# Fitting a nanobody to a HigA antitoxin

A phenylalanine sits on one of the target's helices, with a tryptophan next to it and a short loop of glycine and threonines close by. Its ring lies in the middle of the site where our starting nanobody is modelled to bind. The target is a HigA family addiction module antitoxin from the Terrabacteria group, and the sequence used may be a single domain of it.

Target sequence: MHIAYRLAKEIHIPQSRISDILSGERGITADTAMRFAMYFGTTPQFWLNIQNQYDLDMLKVSGKIVNMSDIRPYNLMQG

Starting nanobody: DVQLQASGGGSVQAGGSLRLSCVASQNISNALFTGWYRQVPGSQRERVALIGYGYTNYAGSVEGRFTISRDNAKNSIYLQMNNLKPEDSAVYYCRALSYGDYWGQGTQVTVSS

Here is the predicted structure of the unmutated complex.
């Protein structure tokens, strides 16, 4: 059985949304994290933590961090 | 298609320890989560421990006693079970949820008092 179909039915969100989450094309929102928590018996924080780490990893792999090289650390004497 | 092979079960006295291993036939580093479930005859499978990107979630009955870990280089998931109790006796199944929902064949854990 395809997991996206079963999960969509059980937690009441569209199958395409779940398929996109599983493929990495869509993030896990707080609403989805809560639904996953209820279904899998976890905390919603478990899912949000996974999403946060995924986003940071993708940023590193994408090379977008090189576009941030001109950002200077906050100086307490300026603020 | 991903195959999961669980091993490491056995018989142990209460208070003892066991380490379960689960080897995936393909890379599972992109799985949404991986983890361990257990089942006693006549009951539904119950969550024991899940791991995703180093974040863990445990069933209350095993927290503090069991530790889940993952070695992406070996495509493996482990469950270290300490201070085992008779109520921990079950068939333990590993699971990986990615685009598909994959389960191992199970490994029997028997804890005698």

All structures and outcomes here come from computation, and none is a laboratory measurement. Residues are numbered sequentially along each chain, without an antibody numbering scheme.

That central ring is the target's F46. In the starting model, the binder's CDR1 places F33 against the target's F40, F46 and W47, and L32 against L22 and W47. From CDR2, L50 and N57 also meet F46, while Y53 and Y55 lie farther along the target's helix. CDR3 reaches the target's N-terminal residues, and the framework's R47 hydrogen bonds to the backbone of the target's G41.

## L to Y at position 32

For L to Y at position 32, the predicted binding verdict is unfavorable. The binder's leucine rests on the target's L22 and W47, a natural pairing of nonpolar surfaces. With tyrosine, the mutant has no reliably modelled pose. A longer, rigid side chain with a polar tip may suit this spot less well, and the starting design stays in place.

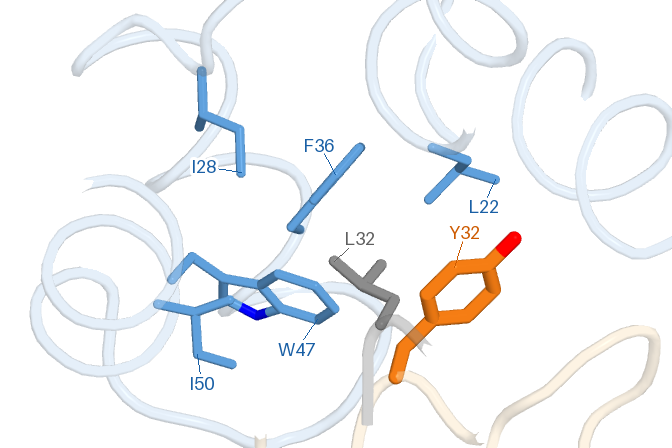
L to Y at position 32 is shown with the old side chain in gray, the new one in orange, and the target's L22, I28, F36, W47 and I50 in blue. Throughout, dashed lines are the polar contacts of just the one model drawn; only those that persist from model to model count as bonds in the text.

## F to Y at position 33 and Y to T at position 55

When F to Y at position 33 and Y to T at position 55 are applied, contact with the target should weaken. The binder's F33 nestles among the target's F40, F46 and W47, and its Y55 leans on the target's N49. The mutant cannot be placed with confidence. A hydroxyl among aromatic rings could be costly, and threonine may be too short to reach N49, but we cannot separate these effects. Neither swap is kept.

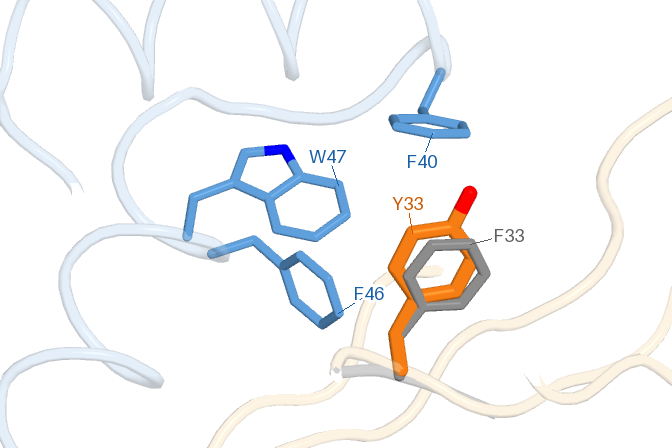
F to Y at position 33, laid onto the earlier design's pose, appears with the target's F40, F46 and W47.

## Y to Q at position 55 and D to Y at position 101

Predicted binding after Y to Q at position 55 and D to Y at position 101 is weaker. The first swap replaces the ring beside the target's N49 with a flexible amide. The second puts a bulky ring in CDR3, where aspartate touches the target's I3. No dependable pose emerges to show which matters more, and both are dropped.

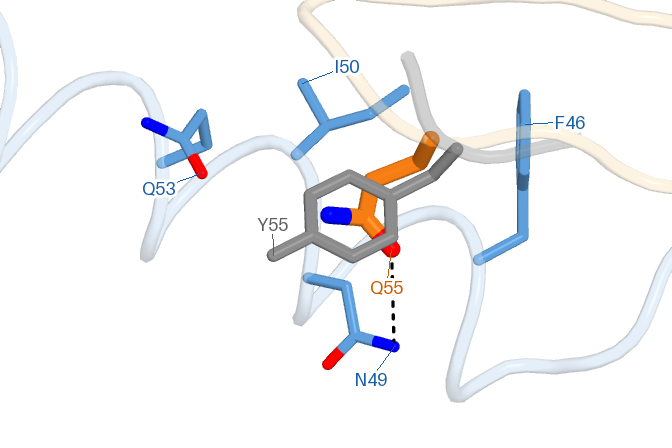
Y to Q at position 55 is drawn near the target's F46, N49, I50 and Q53.

## Y to H at position 55

If Y to H at position 55 is made, the binder is expected to bind the target better. Histidine lies against the target's N49, just as tyrosine does, so the contacts alone do not explain the gain. Plausibly, a smaller, more polar ring suits the neighboring amides while still offering a flat face. This mutant becomes the best design so far.

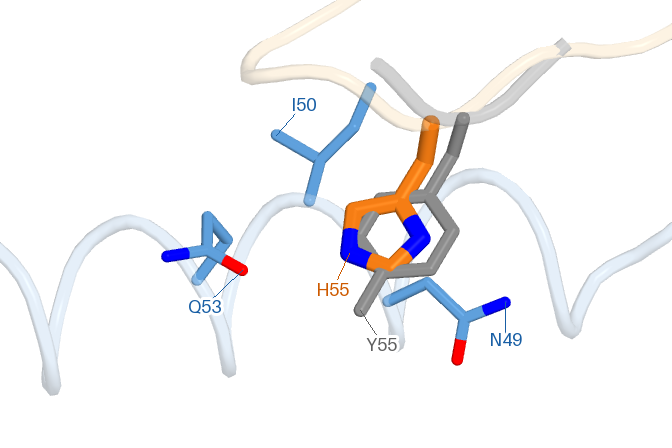
Y to H at position 55 is shown beside the target's N49, I50 and Q53.

## I to L at position 51

Placed in the best design so far, I to L at position 51 shifts predicted binding sharply for the worse. Either side chain only grazes the target's F46. The mutant even adds contacts elsewhere, with the binder's R47, L50 and R95 meeting the target's G41, T42 and F40, respectively. None of this accounts for the loss. Isoleucine branches right next to the backbone and may support CDR2 in a way leucine cannot, so the cause could be internal. I51 stays.

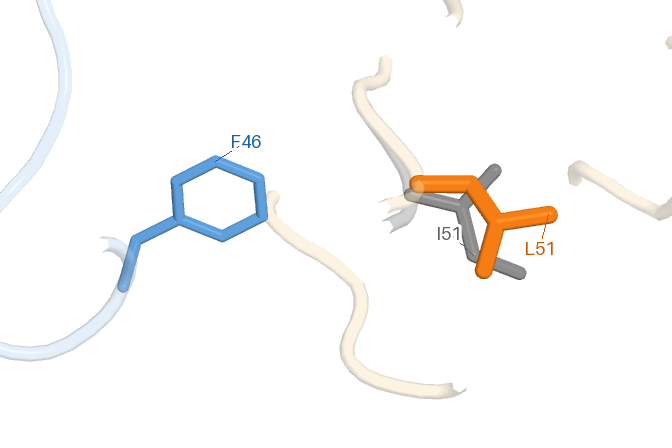
I to L at position 51 is drawn with the target's F46.

## Y to R at position 53

For Y to R at position 53, the predicted verdict is favorable. Arginine keeps the tyrosine's contacts with the target's I50, Q53 and Y54, since its long stem can lie along a helix much as a ring can. It also brings positive charge near the target's D57. That attraction may help, although this mutant's model shows no salt bridge. R53 joins H55 in the best design so far.

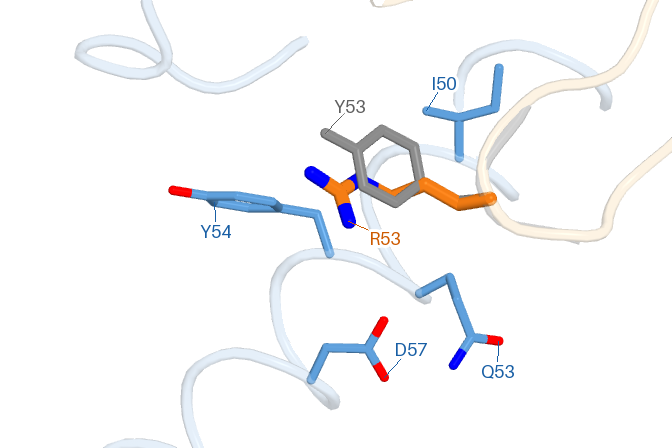
Y to R at position 53 appears with the target's I50, Q53, Y54 and D57.

## L to F at position 50 and Y to K at position 99

When L to F at position 50 and Y to K at position 99 are applied, contact with the target should strengthen. The binder's L50 meets only the target's F46, whereas phenylalanine spreads across F40, T42, F46 and W47. In CDR3, tyrosine by now rests on the target's S23, and lysine does the same. Fuller packing against the aromatic cluster is an appealing explanation, but the swaps arrive together and neither can claim the gain alone. Both are carried forward.

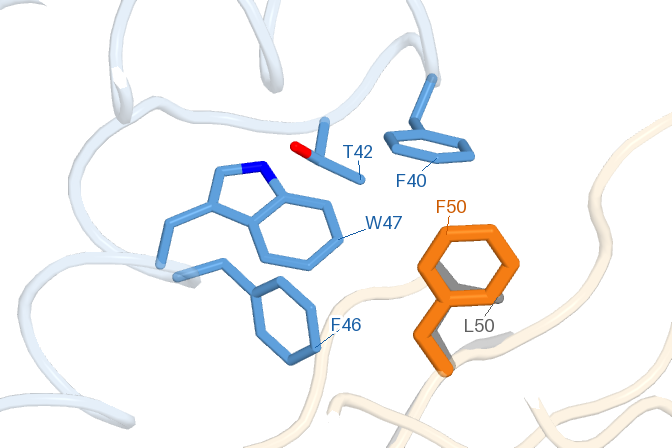
L to F at position 50 is shown against the target's F40, T42, F46 and W47.

## L to W at position 32 and F to V at position 50

Predicted binding after L to W at position 32 and F to V at position 50 is much weaker. Tryptophan looks productive: it keeps the target's L22 and W47, adds I21, I28 and I50, and hydrogen bonds to the backbone of L22. Valine, however, retains only the target's F46.

The rest of the interface shifts too. The binder's Y37 and N57 gain hydrogen bonds to the target's backbone, but its R47 loses one to F40. The salt bridge that the binder's R53 makes with the target's D57 in the best design so far also disappears. A hollow at position 50, a bulky ring displacing the binder, or both could be responsible. Neither swap is kept.

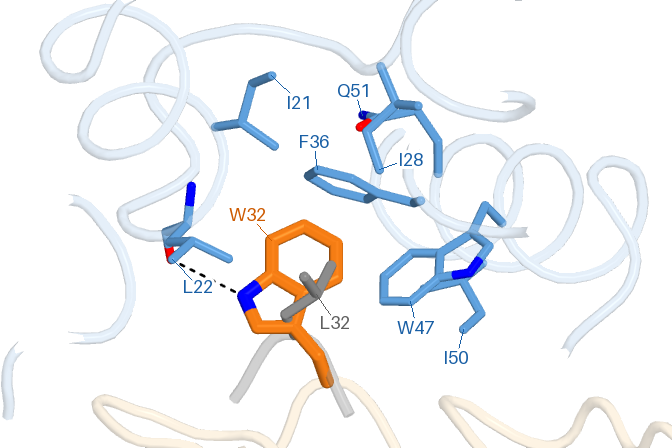
L to W at position 32 is drawn among the target's I21, L22, I28, W47 and I50.

## F to T at position 33

If F to T at position 33 is made, the binder is expected to bind far worse. Threonine still touches the target's F46 and W47 but no longer reaches F40, and the binder's L32 and L97 both lose the target's L22. The phenyl ring probably fills space in the aromatic cluster and helps seat its neighbors as well. F33 stays.

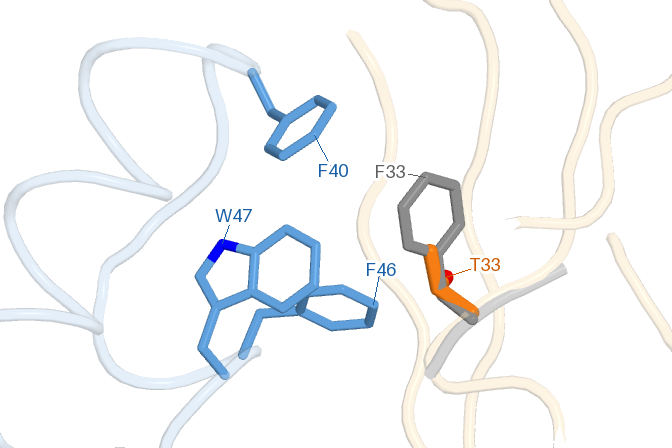
F to T at position 33 appears with the target's F40, F46 and W47.

## N to Q at position 57 and S to I at position 98

Together, N to Q at position 57 and S to I at position 98 shift predicted binding strongly in the unfavorable direction. The binder's asparagine lies against the target's T42 and F46. Glutamine keeps T42, gives up F46, and hydrogen bonds to both the backbone and side chain of T43. Position 98 only brushes the target's L22 with either residue.

Other contacts appear, but the binder's L32 loses the target's L22, and its F50 and R47 lose their hold on the target's F40. The new hydrogen bonds may come at the price of a less snug core, though the isoleucine could also contribute. Both swaps are dropped.

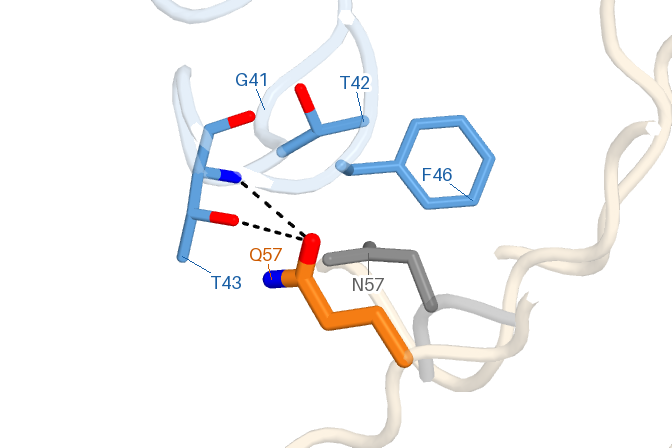
N to Q at position 57 is shown beside the target's G41, T42, T43 and F46.

## R to Y at position 53 and D to L at position 101

For R to Y at position 53 with D to L at position 101, the predicted verdict is strongly unfavorable. Restoring tyrosine removes the charge that pairs with the target's D57, while leucine replaces the aspartate next to the target's I3. The mutant yields no trustworthy pose. The earlier preference for arginine suggests that position 53 contributes, but leucine's share is unknown. Neither swap is kept.

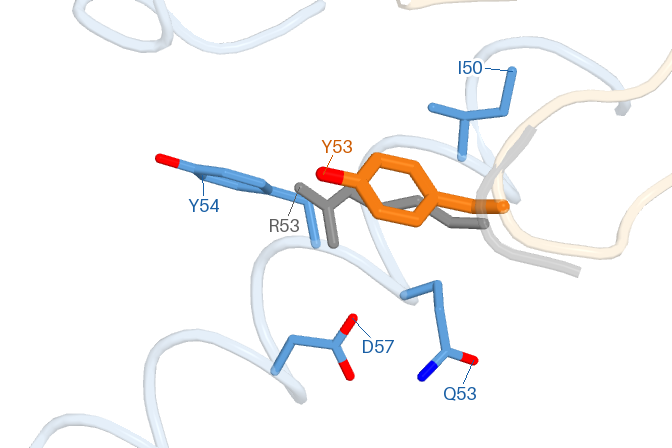
R to Y at position 53 is drawn with the target's I50, Q53, Y54 and D57.

## F to H at position 50

When F to H at position 50 is applied, contact with the target should weaken greatly. Histidine keeps the target's F40 and F46 but loses T42 and W47. The ring that suits position 55 is probably too small and polar for these largely nonpolar surroundings. F50 stays.

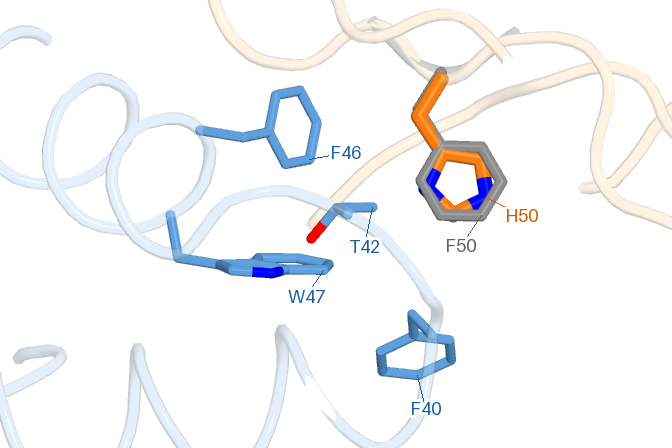
F to H at position 50 appears against the target's F40, T42, F46 and W47.

## I to V at position 51

Predicted binding after I to V at position 51 is about the same. Valine, like isoleucine, makes only glancing contact with the target's F46. It shares the branch next to the backbone that leucine lacks, which fits the idea that shape here supports the binder's own structure. With no clear gain, I51 is retained.

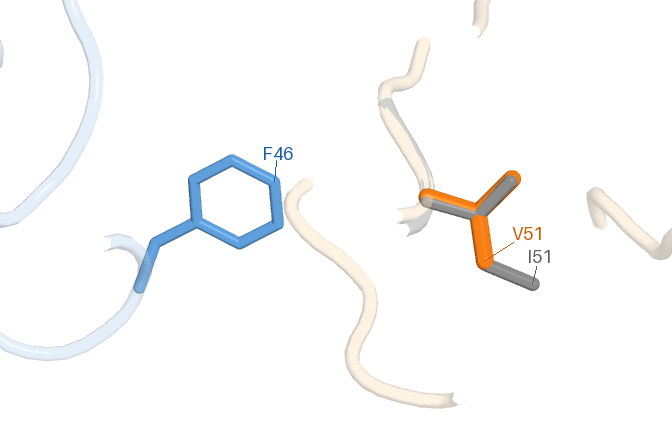
I to V at position 51 is shown with the target's F46.

## N to K at position 57

If N to K at position 57 is made, the binder is expected to bind much worse. A compact, neutral side chain against the target's T42 and F46 gives way to a long, charged one, and the mutant has no convincing pose. Lysine may be hard to accommodate beside a loop that offers no acidic partner. N57 stays.

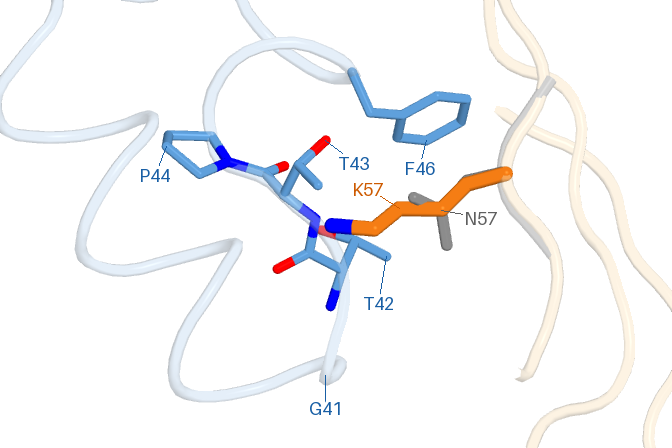
N to K at position 57, laid onto the earlier design's pose, is drawn with the target's G41, T42, T43, P44 and F46.

## F to Y at position 50

In the best design so far, F to Y at position 50 causes a large unfavorable shift in predicted binding. The only addition is a hydroxyl, yet no pose can be assigned with confidence. Phenylalanine already fits against the target's F40, T42, F46 and W47, so there may be neither room nor a hydrogen-bonding partner for that group. The swap is dropped.

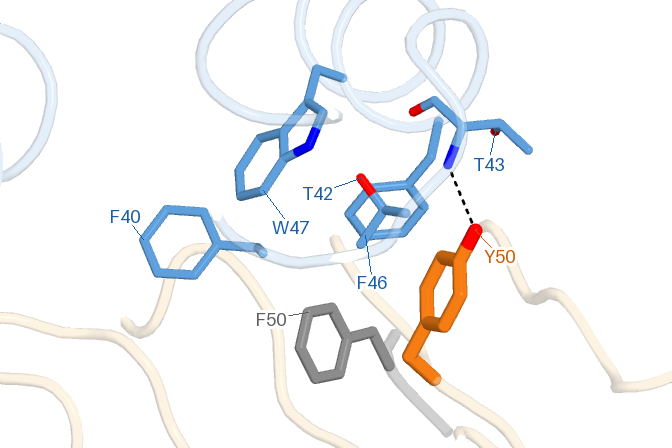
F to Y at position 50 appears among the target's F40, T42, T43, F46 and W47.

## R to F at position 53

For R to F at position 53, the predicted verdict is markedly unfavorable. Arginine both lies along the target's I50, Q53 and Y54 and pairs with its D57. Phenylalanine can offer only packing, and the mutant's placement is uncertain. This single swap supports the inference that reach and charge matter here, and R53 stays.

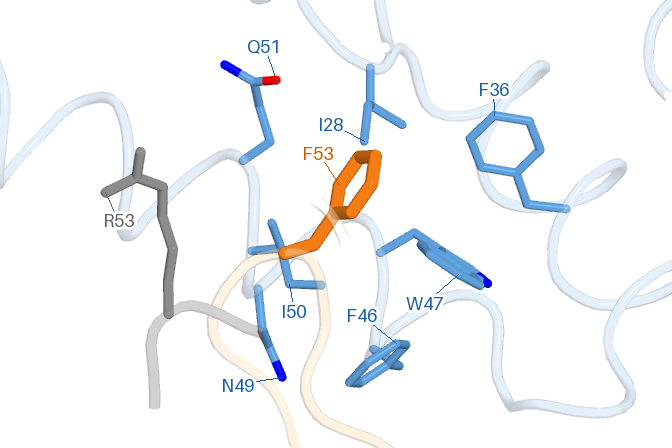
R to F at position 53, laid onto the earlier design's pose, is shown with target residues including F46, W47, N49 and I50.

## I to V at position 51 and N to K at position 57

When I to V at position 51 and N to K at position 57 are applied, contact with the target should weaken greatly. There is no reliable pose from which to read new contacts around the target's T42 and F46. Valine alone changes little and lysine alone is very costly, so lysine is the likely cause. Neither swap is kept.

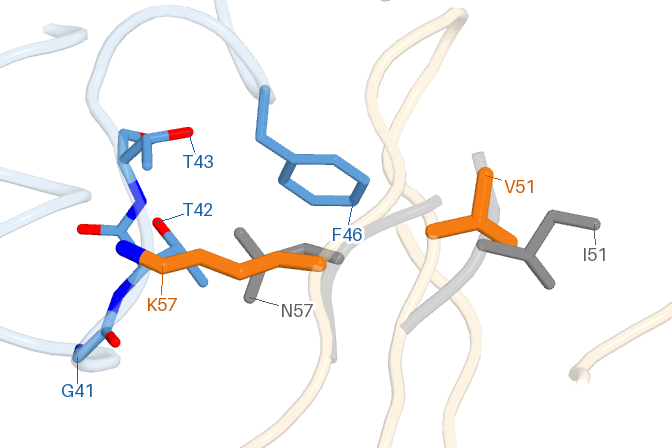
N to K at position 57, in the mutant that also has I to V at position 51, is laid onto the earlier design's pose beside the target's G41, T42, T43 and F46.

## The final design

The best design overall carries Y to H at position 55, Y to R at position 53, L to F at position 50 and Y to K at position 99. Its predicted binding is far better than that of the start, and its interface is modelled with confidence.

Final nanobody: DVQLQASGGGSVQAGGSLRLSCVASQNISNALFTGWYRQVPGSQRERVAFIGRGHTNYAGSVEGRFTISRDNAKNSIYLQMNNLKPEDSAVYYCRALSKGDYWGQGTQVTVSS

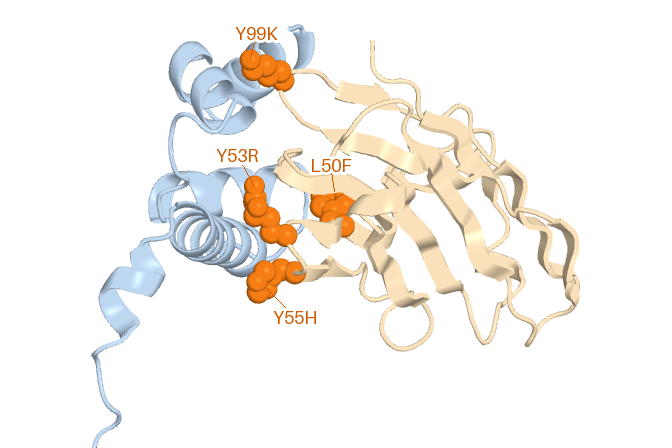
The whole final complex shows the target in pale blue, the binder in pale orange, and the side chains that differ from the start as orange spheres.

## What this target wants from a binder

The predictions favor nonpolar rings against the target's F40, F46 and W47, supplied by the binder's F33 and F50, with L32 alongside on the target's L22 and W47. Farther along the helix they favor polar partners. The binder's R53 forms a salt bridge with the target's D57, and its H55 rests on N49 and, in the final model, hydrogen bonds to Q53.

At the target's loop, the favored design keeps a compact N57 against T42, while the framework's R47 hydrogen bonds to the backbone of F40 and G41. Binder position 51 accepts isoleucine or valine. In CDR3, L97 and D101 meet the target's I3 and K99 meets S23, though no mutant isolates their contributions.

The predictions argue against tyrosine at binder position 32, threonine at 33, histidine or tyrosine at 50, leucine at 51, aromatic replacements for R53, and lysine at 57. They also caution against chasing extra contacts or hydrogen bonds when the packing on the target's aromatic cluster loosens in exchange.